A proline in one of the target's loops lies against the binder's β-sheet, its nonpolar ring just beyond a serine and an asparagine. The target is an SH3b domain-containing protein from Devosiaceae, and the design is an 89-residue minibinder. All structures here are computer models, and every effect on binding is predicted from them rather than measured.

Target sequence: MFVLHAHPGRARPISLALLGLLAGFAAQPAPVLAQDNPSGLKLPRFVSTRSNPINVRVGPGTKYDIAWNFVVSGVPVEIIQEFDTWRKIRDVEGDEGWVHQSLLVGNRIGYATPLLANGEVTMHSGKSEGSGIRARLAPGVRVTISACDGTWCNIAASQAGERSTYSGWVRQEELWGVYPDEEFD

Starting design: MDDGVKVKDIRVEDFGDFVHYVIRFEKNGKNYAIEVEYLKKDDYADLNIFEYSLGKELPSKNLLKERLSREEAIEKFKELVDEVVKNVQ

Co-folded model of the target and the binder:
Amino acid sequence: MFVLHAHPGRARPISLALLGLLAGFAAQPAPVLAQDNPSGLKLPRFVSTRSNPINVRVGPGTKYDIAWNFVVSGVPVEIIQEFDTWRKIRDVEGDEGWVHQSLLVGNRIGYATPLLANGEVTMHSGKSEGSGIRARLAPGVRVTISACDGTWCNIAASQAGERSTYSGWVRQEELWGVYPDEEFD
Amino acid sequence: MDDGVKVKDIRVEDFGDFVHYVIRFEKNGKNYAIEVEYLKKDDYADLNIFEYSLGKELPSKNLLKERLSREEAIEKFKELVDEVVKNVQ
Repeated sequence: MFVLHAHPGRARPISLALLGLLAGFAAQPAPVLAQDNPSGLKLPRFVSTRSNPINVRVGPGTKYDIAWNFVVSGVPVEIIQEFDTWRKIRDVEGDEGWVHQSLLVGNRIGYATPLLANGEVTMHSGKSEGSGIRARLAPGVRVTISACDGTWCNIAASQAGERSTYSGWVRQEELWGVYPDEEFD
Repeated sequence: MDDGVKVKDIRVEDFGDFVHYVIRFEKNGKNYAIEVEYLKKDDYADLNIFEYSLGKELPSKNLLKERLSREEAIEKFKELVDEVVKNVQ
């Protein structure tokens, strides 16, 4: 059986060398990466955008080039790194860049991400598969998330062109914007 | 007869240490934004003009990106807003 050399040549030797170097360099740690979290909040974490347009930059500062922008508000993003007043975010497509903390807000937003291909996310009246159905959400529909209990999230969504808001419960595993087993209210 | 402009939004957002000027408008069925942003501690700002789409995940189209002194960027923003407003029909 032919086995690729990716395991021994890439991951393990580099990881061991970095661990040894970090242990050997106790006098010069990388404070920004190892010990400093300017907000005092957990990383990674989900937040959302509060303004538009938002320029996403290649580095933590207005001196860095703009890589792309968000053209609507209320986009869920994952903060994966912090530096001073800047946050490195990752979007639902895995693209990364830096935004100023003032453009982010703790409101929890998610995307409907059905587990079945070509499926929908079912919104229920209660925290069970057997409870009534209030709506079905197409893939990529954005929702506000008010609470999650580790399995079910309470959400609200509205259809474009309608004034009505639908609220109910969806399976937590069918949302992007919340971690597995995450709980909040 | 020129196609009119419809202004969607004009805002100045002061977040304390970070400031954002924006105007969004529609012309010929297309959406545009002009924006200036800066940190108050810096003496420069970025002026950006781009076209964007709503309702579909199309990328925005950059029409102008210019780094100016803060004062020049704000002045140019105001001039561009005046031009947009002149064409409102």

Each step makes one substitution in the running best, initially the starting design. A substitution is carried forward only if it improves the prediction.

## Step 1: E37R

Problem: What does E37R, a charge reversal on binder strand 3, do?

Solution: It is predicted to diminish binding greatly. E37 hydrogen-bonds to target N55 and forms a salt bridge with target R57, whereas the variant cannot be placed reliably. A bulky positive side chain beside R57 is probably repelled.

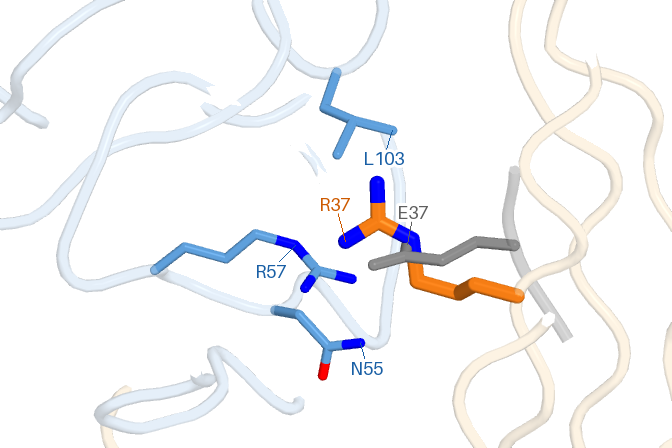
E37R beside target N55, R57 and L103, with the old side chain gray, the new one orange and target residues blue. Throughout, dashed lines are the polar contacts of just the one model drawn; the text follows the consensus of the predictions, so the two can differ.

## Step 2: Y44F

Problem: Y44F removes a hydroxyl from binder strand 4. What follows?

Solution: Predicted binding hardly changes. Y44 hydrogen-bonds to target T62 and rests against target K63, while F44 only grazes T62. Binder K56 gains a salt bridge to target E93, so the hydroxyl may be dispensable or its loss offset.

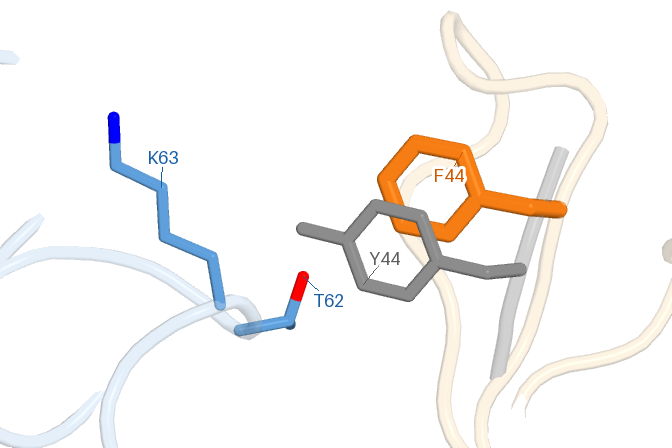
Y44F with target T62 and K63.

## Step 3: V22R

Problem: How does V22R, on binder strand 2, fare?

Solution: The model predicts diminished binding. V22 sits against target P53, the loop proline, and with arginine no dependable bound arrangement emerges. A small nonpolar side chain likely suits that ring better than a long charged one.

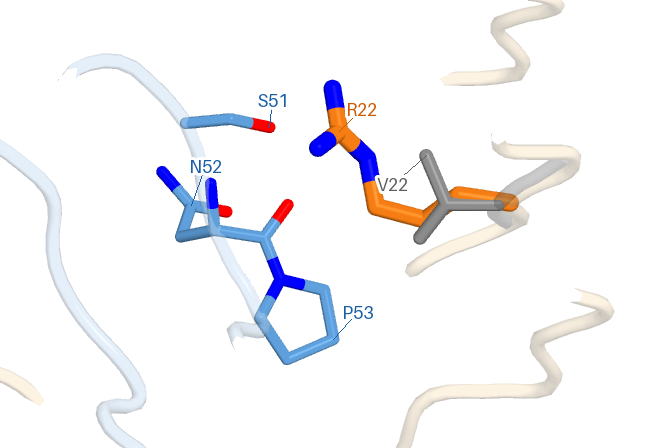
V22R overlaid on the earlier pose, near target S51, N52 and P53.

## Step 4: D17T

Problem: What happens when D17T puts threonine in a binder loop?

Solution: Binding is predicted to diminish sharply. D17 only brushes target T85 and H100, and the variant has no trustworthy placement. Such faint contacts do not explain the large effect, though the negative charge or the loop's shape may matter.

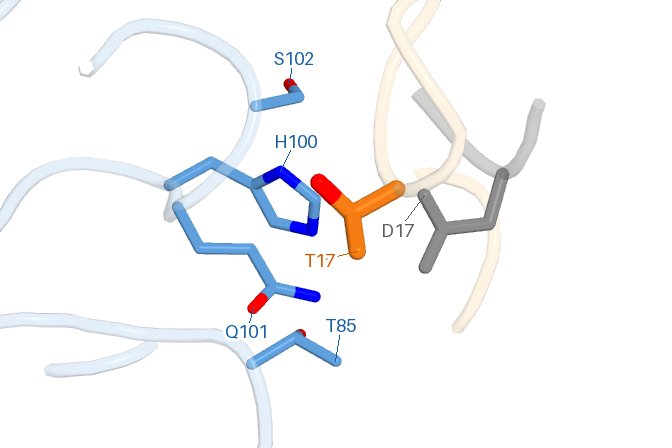
D17T overlaid on the earlier pose, near target T85, H100, Q101 and S102.

## Step 5: E37Q

Problem: E37Q swaps an acid for an amide on binder strand 3. What is the result?

Solution: Predicted binding stays about level. Q37 keeps the hydrogen bond to target N55 and replaces the salt bridge to target R57 with a hydrogen bond. This suggests that step 1 suffers from adding arginine more than from losing the acid.

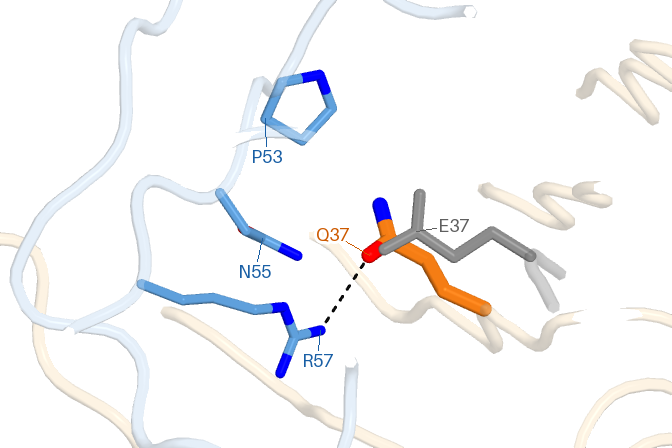
E37Q with target P53, N55 and R57.

## Step 6: D17E

Problem: What does lengthening the binder's loop acid with D17E do?

Solution: It is predicted to boost binding and joins the running best. Where D17 scarcely reaches target H100, E17 lies against it and forms a hydrogen bond, plausibly thanks to the extra methylene. Binder R24 also gains a hydrogen bond to the backbone of target V71.

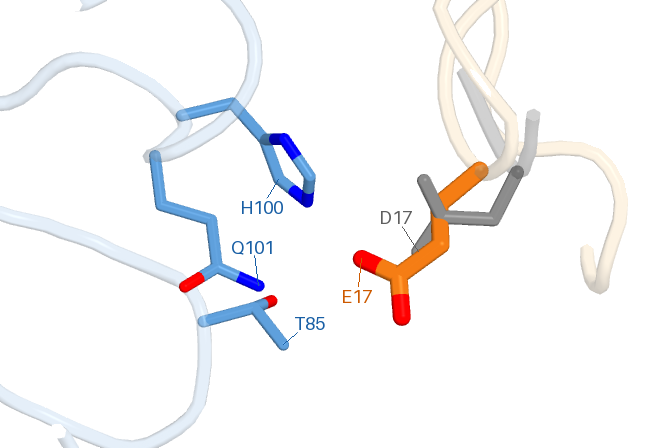
D17E near target T85, H100 and Q101, with the old binder overlaid on the new pose.

## Step 7: F18N

Problem: F18N puts a small amide on binder strand 2. How does it compare?

Solution: Predicted binding diminishes. F18 leans on target H100 and L103, but N18 only skims them, and the binder shifts. Lost nonpolar contact is the likely cause.

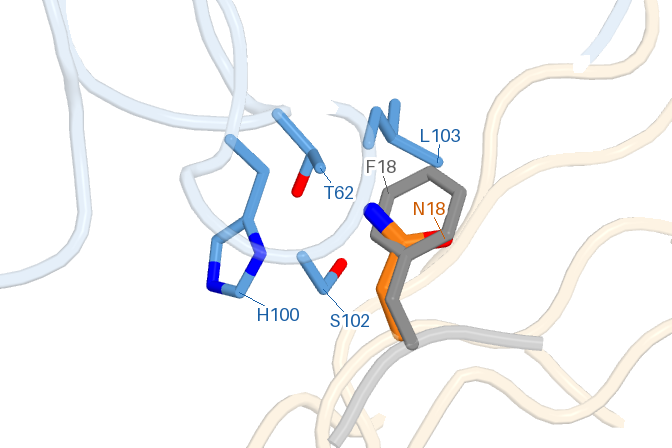
F18N with target T62, H100, S102 and L103.

## Step 8: D46Y

Problem: What comes of D46Y, an aromatic ring on binder strand 4?

Solution: The substitution is predicted to diminish binding severely. D46 forms a salt bridge with target R57, while Y46 lies against target T62 and K63 instead. The new packing apparently cannot repay the lost charge pair, and the ring's bulk may add to the cost.

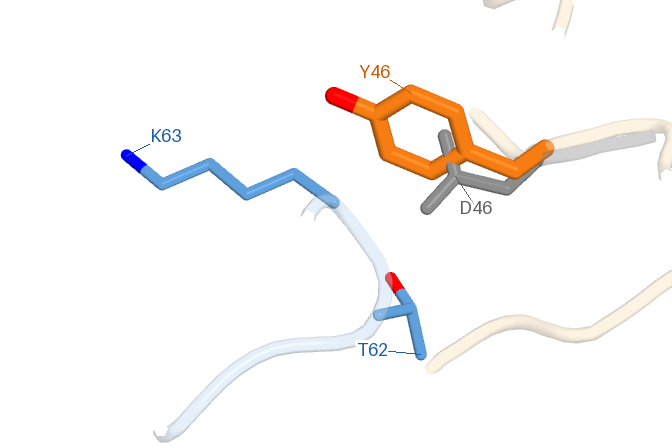
D46Y near target T62 and K63, with the old binder overlaid on the new pose.

## Step 9: E35F

Problem: E35F trades an acid for a ring on binder strand 3. What follows?

Solution: A large boost to binding is predicted, and E35F is carried forward with D17E. E35 hydrogen-bonds to target N55, whereas F35 presses against both P53 and N55. Aromatic rings pair well with proline, which may explain the gain, although nearby contacts also rearrange: binder F18 now reaches target T62 and W86.

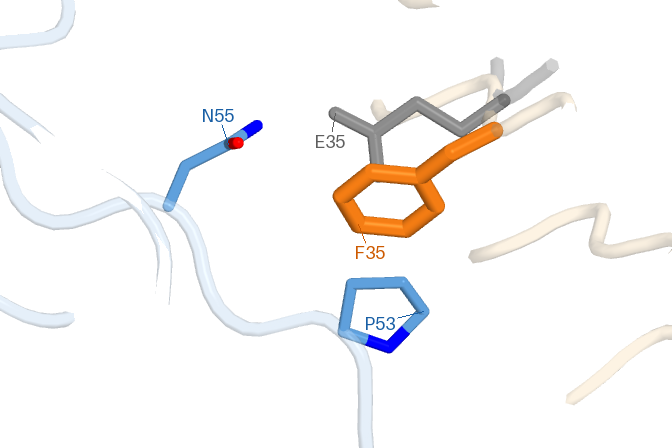
E35F with target P53 and N55.

## Step 10: F18L

Problem: How does F18L, on binder strand 2, fare?

Solution: Leucine is predicted to boost binding and enters the running best. F18 touches target T62, W86, H100 and L103, and L18 keeps only H100 and L103. The contacts alone do not explain the gain, but a smaller side chain that remains nonpolar may fit more comfortably.

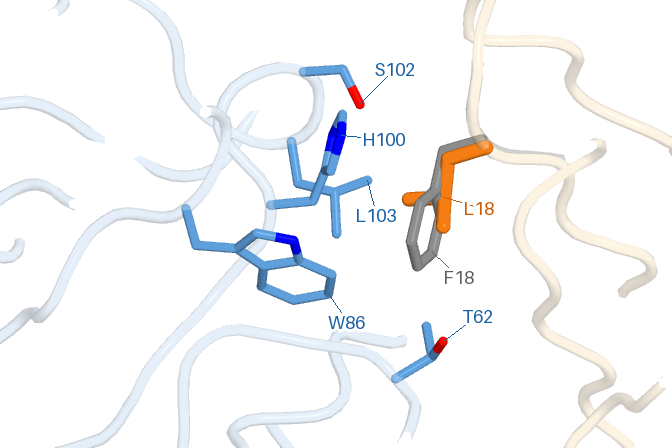
F18L with target T62, W86, H100, S102 and L103.

## Step 11: F35Y

Problem: F35Y adds a hydroxyl on binder strand 3. What is its effect?

Solution: Predicted binding diminishes greatly. Y35 retains phenylalanine's contacts with target P53 and N55, reaches I54 and hydrogen-bonds to the P53 backbone. These additions do not account for the drop. Perhaps taking the hydroxyl out of water and fitting it here costs more than its bond returns.

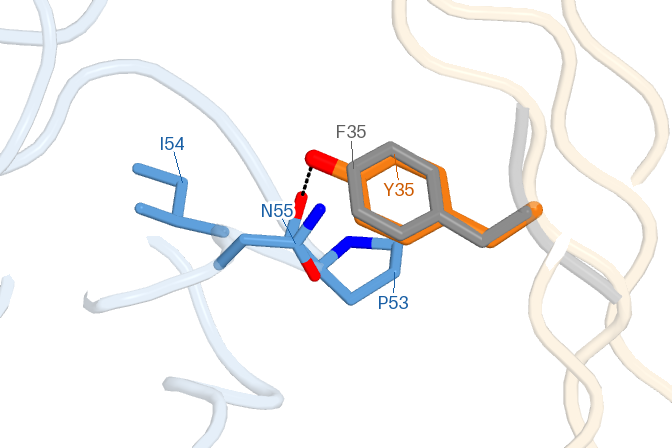
F35Y near target P53, I54 and N55, with the old binder overlaid on the new pose.

## Step 12: N48Q

Problem: What does N48Q, a longer amide on binder strand 4, do?

Solution: It leaves predicted binding essentially unchanged. N48 is at the edge of contact with target N55, I66 and N69, and Q48 forms a hydrogen bond to N55. That bond may simply replace one with water.

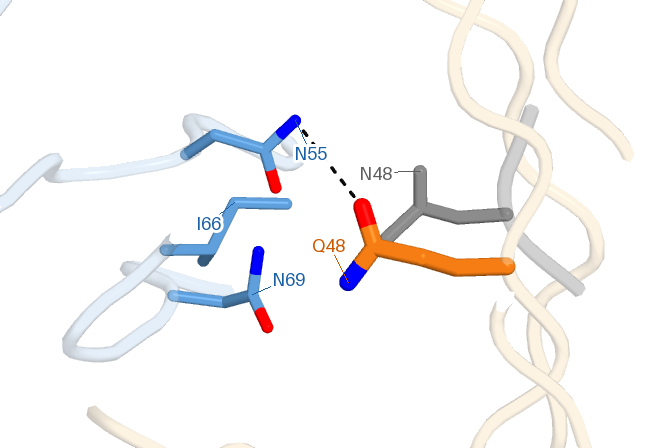
N48Q with target N55, I66 and N69.

## Step 13: F35D

Problem: F35D places a short acid on binder strand 3. How does it compare?

Solution: Binding is predicted to diminish. D35 hydrogen-bonds to target N55, as the original glutamate does, but gives up the ring's packing against P53 and N55. Taken together, the variants here suggest a preference for a wholly nonpolar ring.

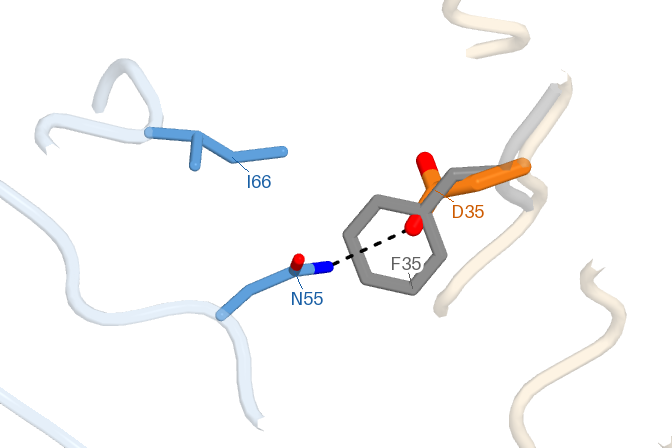
F35D near target N55 and I66, with the old binder overlaid on the new pose.

## Step 14: N62Y

Problem: What happens with N62Y, on binder strand 5?

Solution: Modelled binding holds steady. Binder N62 hardly meets target N69, while Y62 hydrogen-bonds to target N55 and N69 and rests on I66 and N69. The binder also shifts and its E37 loses packing against N55, which may cancel the gains.

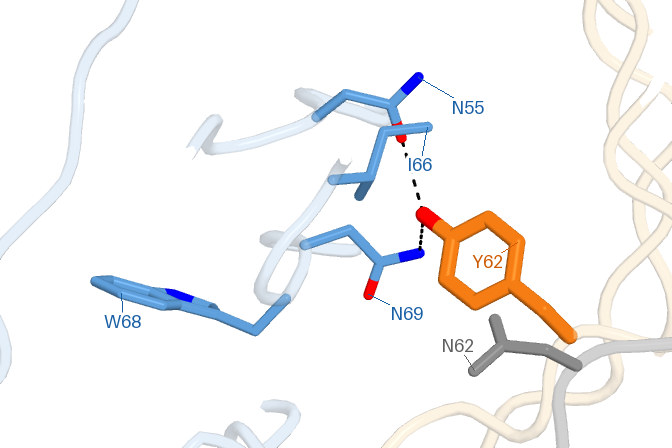
N62Y near target N55, I66, W68 and N69, with the old binder overlaid on the new pose.

## Step 15: R11Q

Problem: R11Q removes a charge from binder strand 1. What is the result?

Solution: This is predicted to diminish binding. R11 hydrogen-bonds to both the side chain and the backbone of target N52, and Q11 keeps only the backbone bond. Binder E13 also loses its bond to target S51, so arginine may support a small polar network.

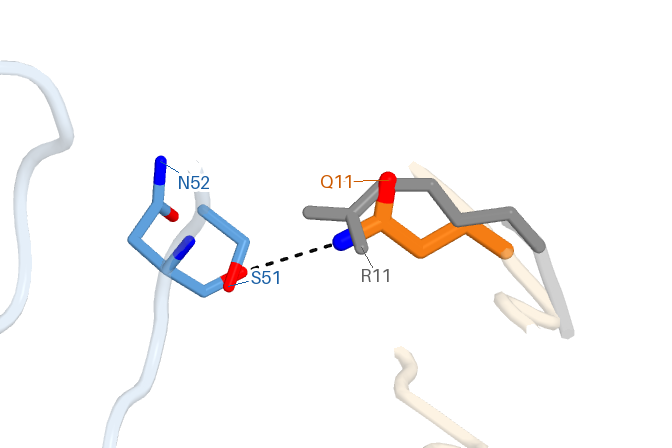
R11Q with target S51 and N52.

## Step 16: E13R

Problem: How does the charge reversal E13R, on binder strand 1, fare?

Solution: Diminished binding is predicted. The hydrogen bond from E13 to target S51 disappears, and R13 sits near the positive target R50. The lost bond and the repulsion probably outweigh a new salt bridge between binder K56 and target E93.

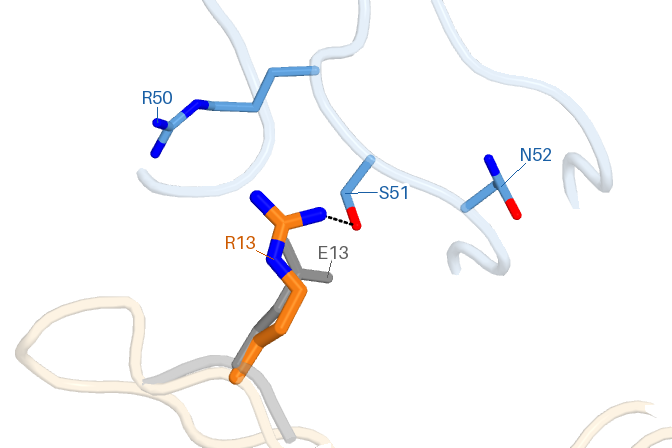
E13R with target R50, S51 and N52.

## Step 17: P59E

Problem: What does P59E do in a binder loop?

Solution: It makes little difference to predicted binding. P59 nestles against target N69 and V71, whereas E59 finds no lasting partner. Either those contacts contribute little, or a new one between binder F35 and target I54 may compensate.

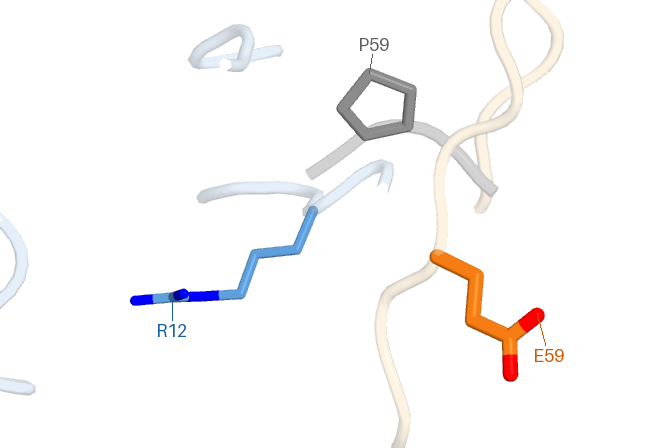
P59E with target R12, the old binder overlaid on the new pose.

## Step 18: L18E

Problem: L18E brings an acid to binder strand 2. What follows?

Solution: Glutamate is predicted to diminish binding. L18 touches target H100 and L103, but E18 keeps only L103, and binder E17 trades its hydrogen bond to target H100 for one to Q101. As with asparagine, a polar side chain seems poorly suited to this patch.

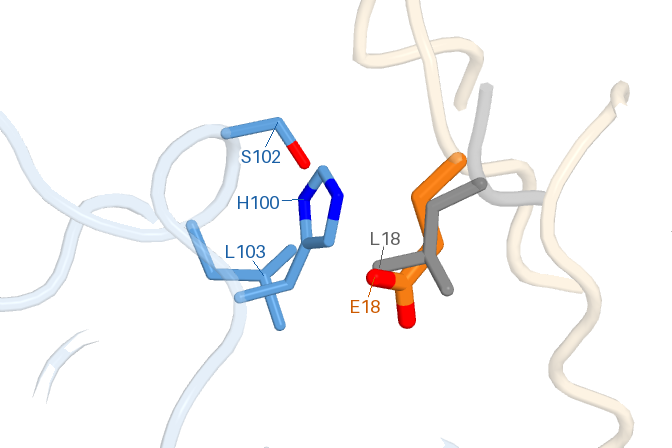
L18E with target H100, S102 and L103.

## The best design

The overall best carries D17E, F18L and E35F. Together they are predicted to boost binding greatly over the start, and the interface is modelled with confidence.

Final sequence: MDDGVKVKDIRVEDFGELVHYVIRFEKNGKNYAIFVEYLKKDDYADLNIFEYSLGKELPSKNLLKERLSREEAIEKFKELVDEVVKNVQ

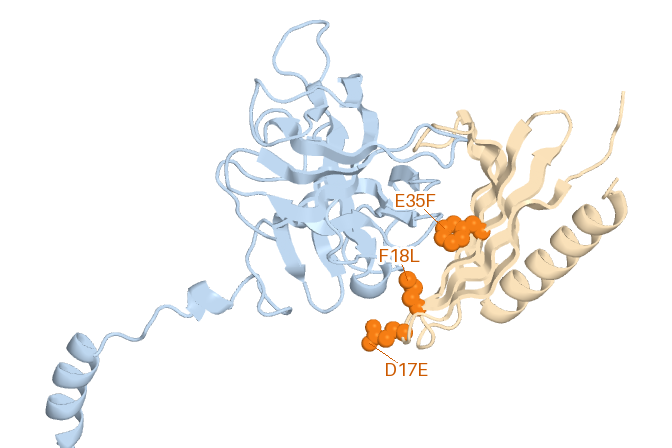
The final complex, with the target pale blue, the binder pale orange and the side chains that differ from the start as orange spheres.

## What the target wants

The predictions favor nonpolar contact at two places. Target P53 is best served by phenylalanine at binder position 35, with valine at 22. Target H100 and L103 favor leucine at binder position 18, next to a glutamate at 17 long enough to hydrogen-bond to H100.

Around these patches, the predictions favor matched polar partners. Facing target R57, binder position 46 does better as aspartate than as tyrosine, while 37 accepts glutamate or glutamine, either of which also bonds to target N55. Binder R11 and E13 suit target N52 and S51. Binder positions 44, 48, 59 and 62 tolerate the substitutions tried without benefit.

The predictions disfavor arginine at binder positions 13 and 37, near the target's own arginines, and at 22, beside its proline. They also disfavor threonine at 17, polar side chains at 18, and acids or tyrosine at 35. An added hydrogen bond does not by itself improve predicted binding, which appears to depend on how well the whole side chain suits its surroundings.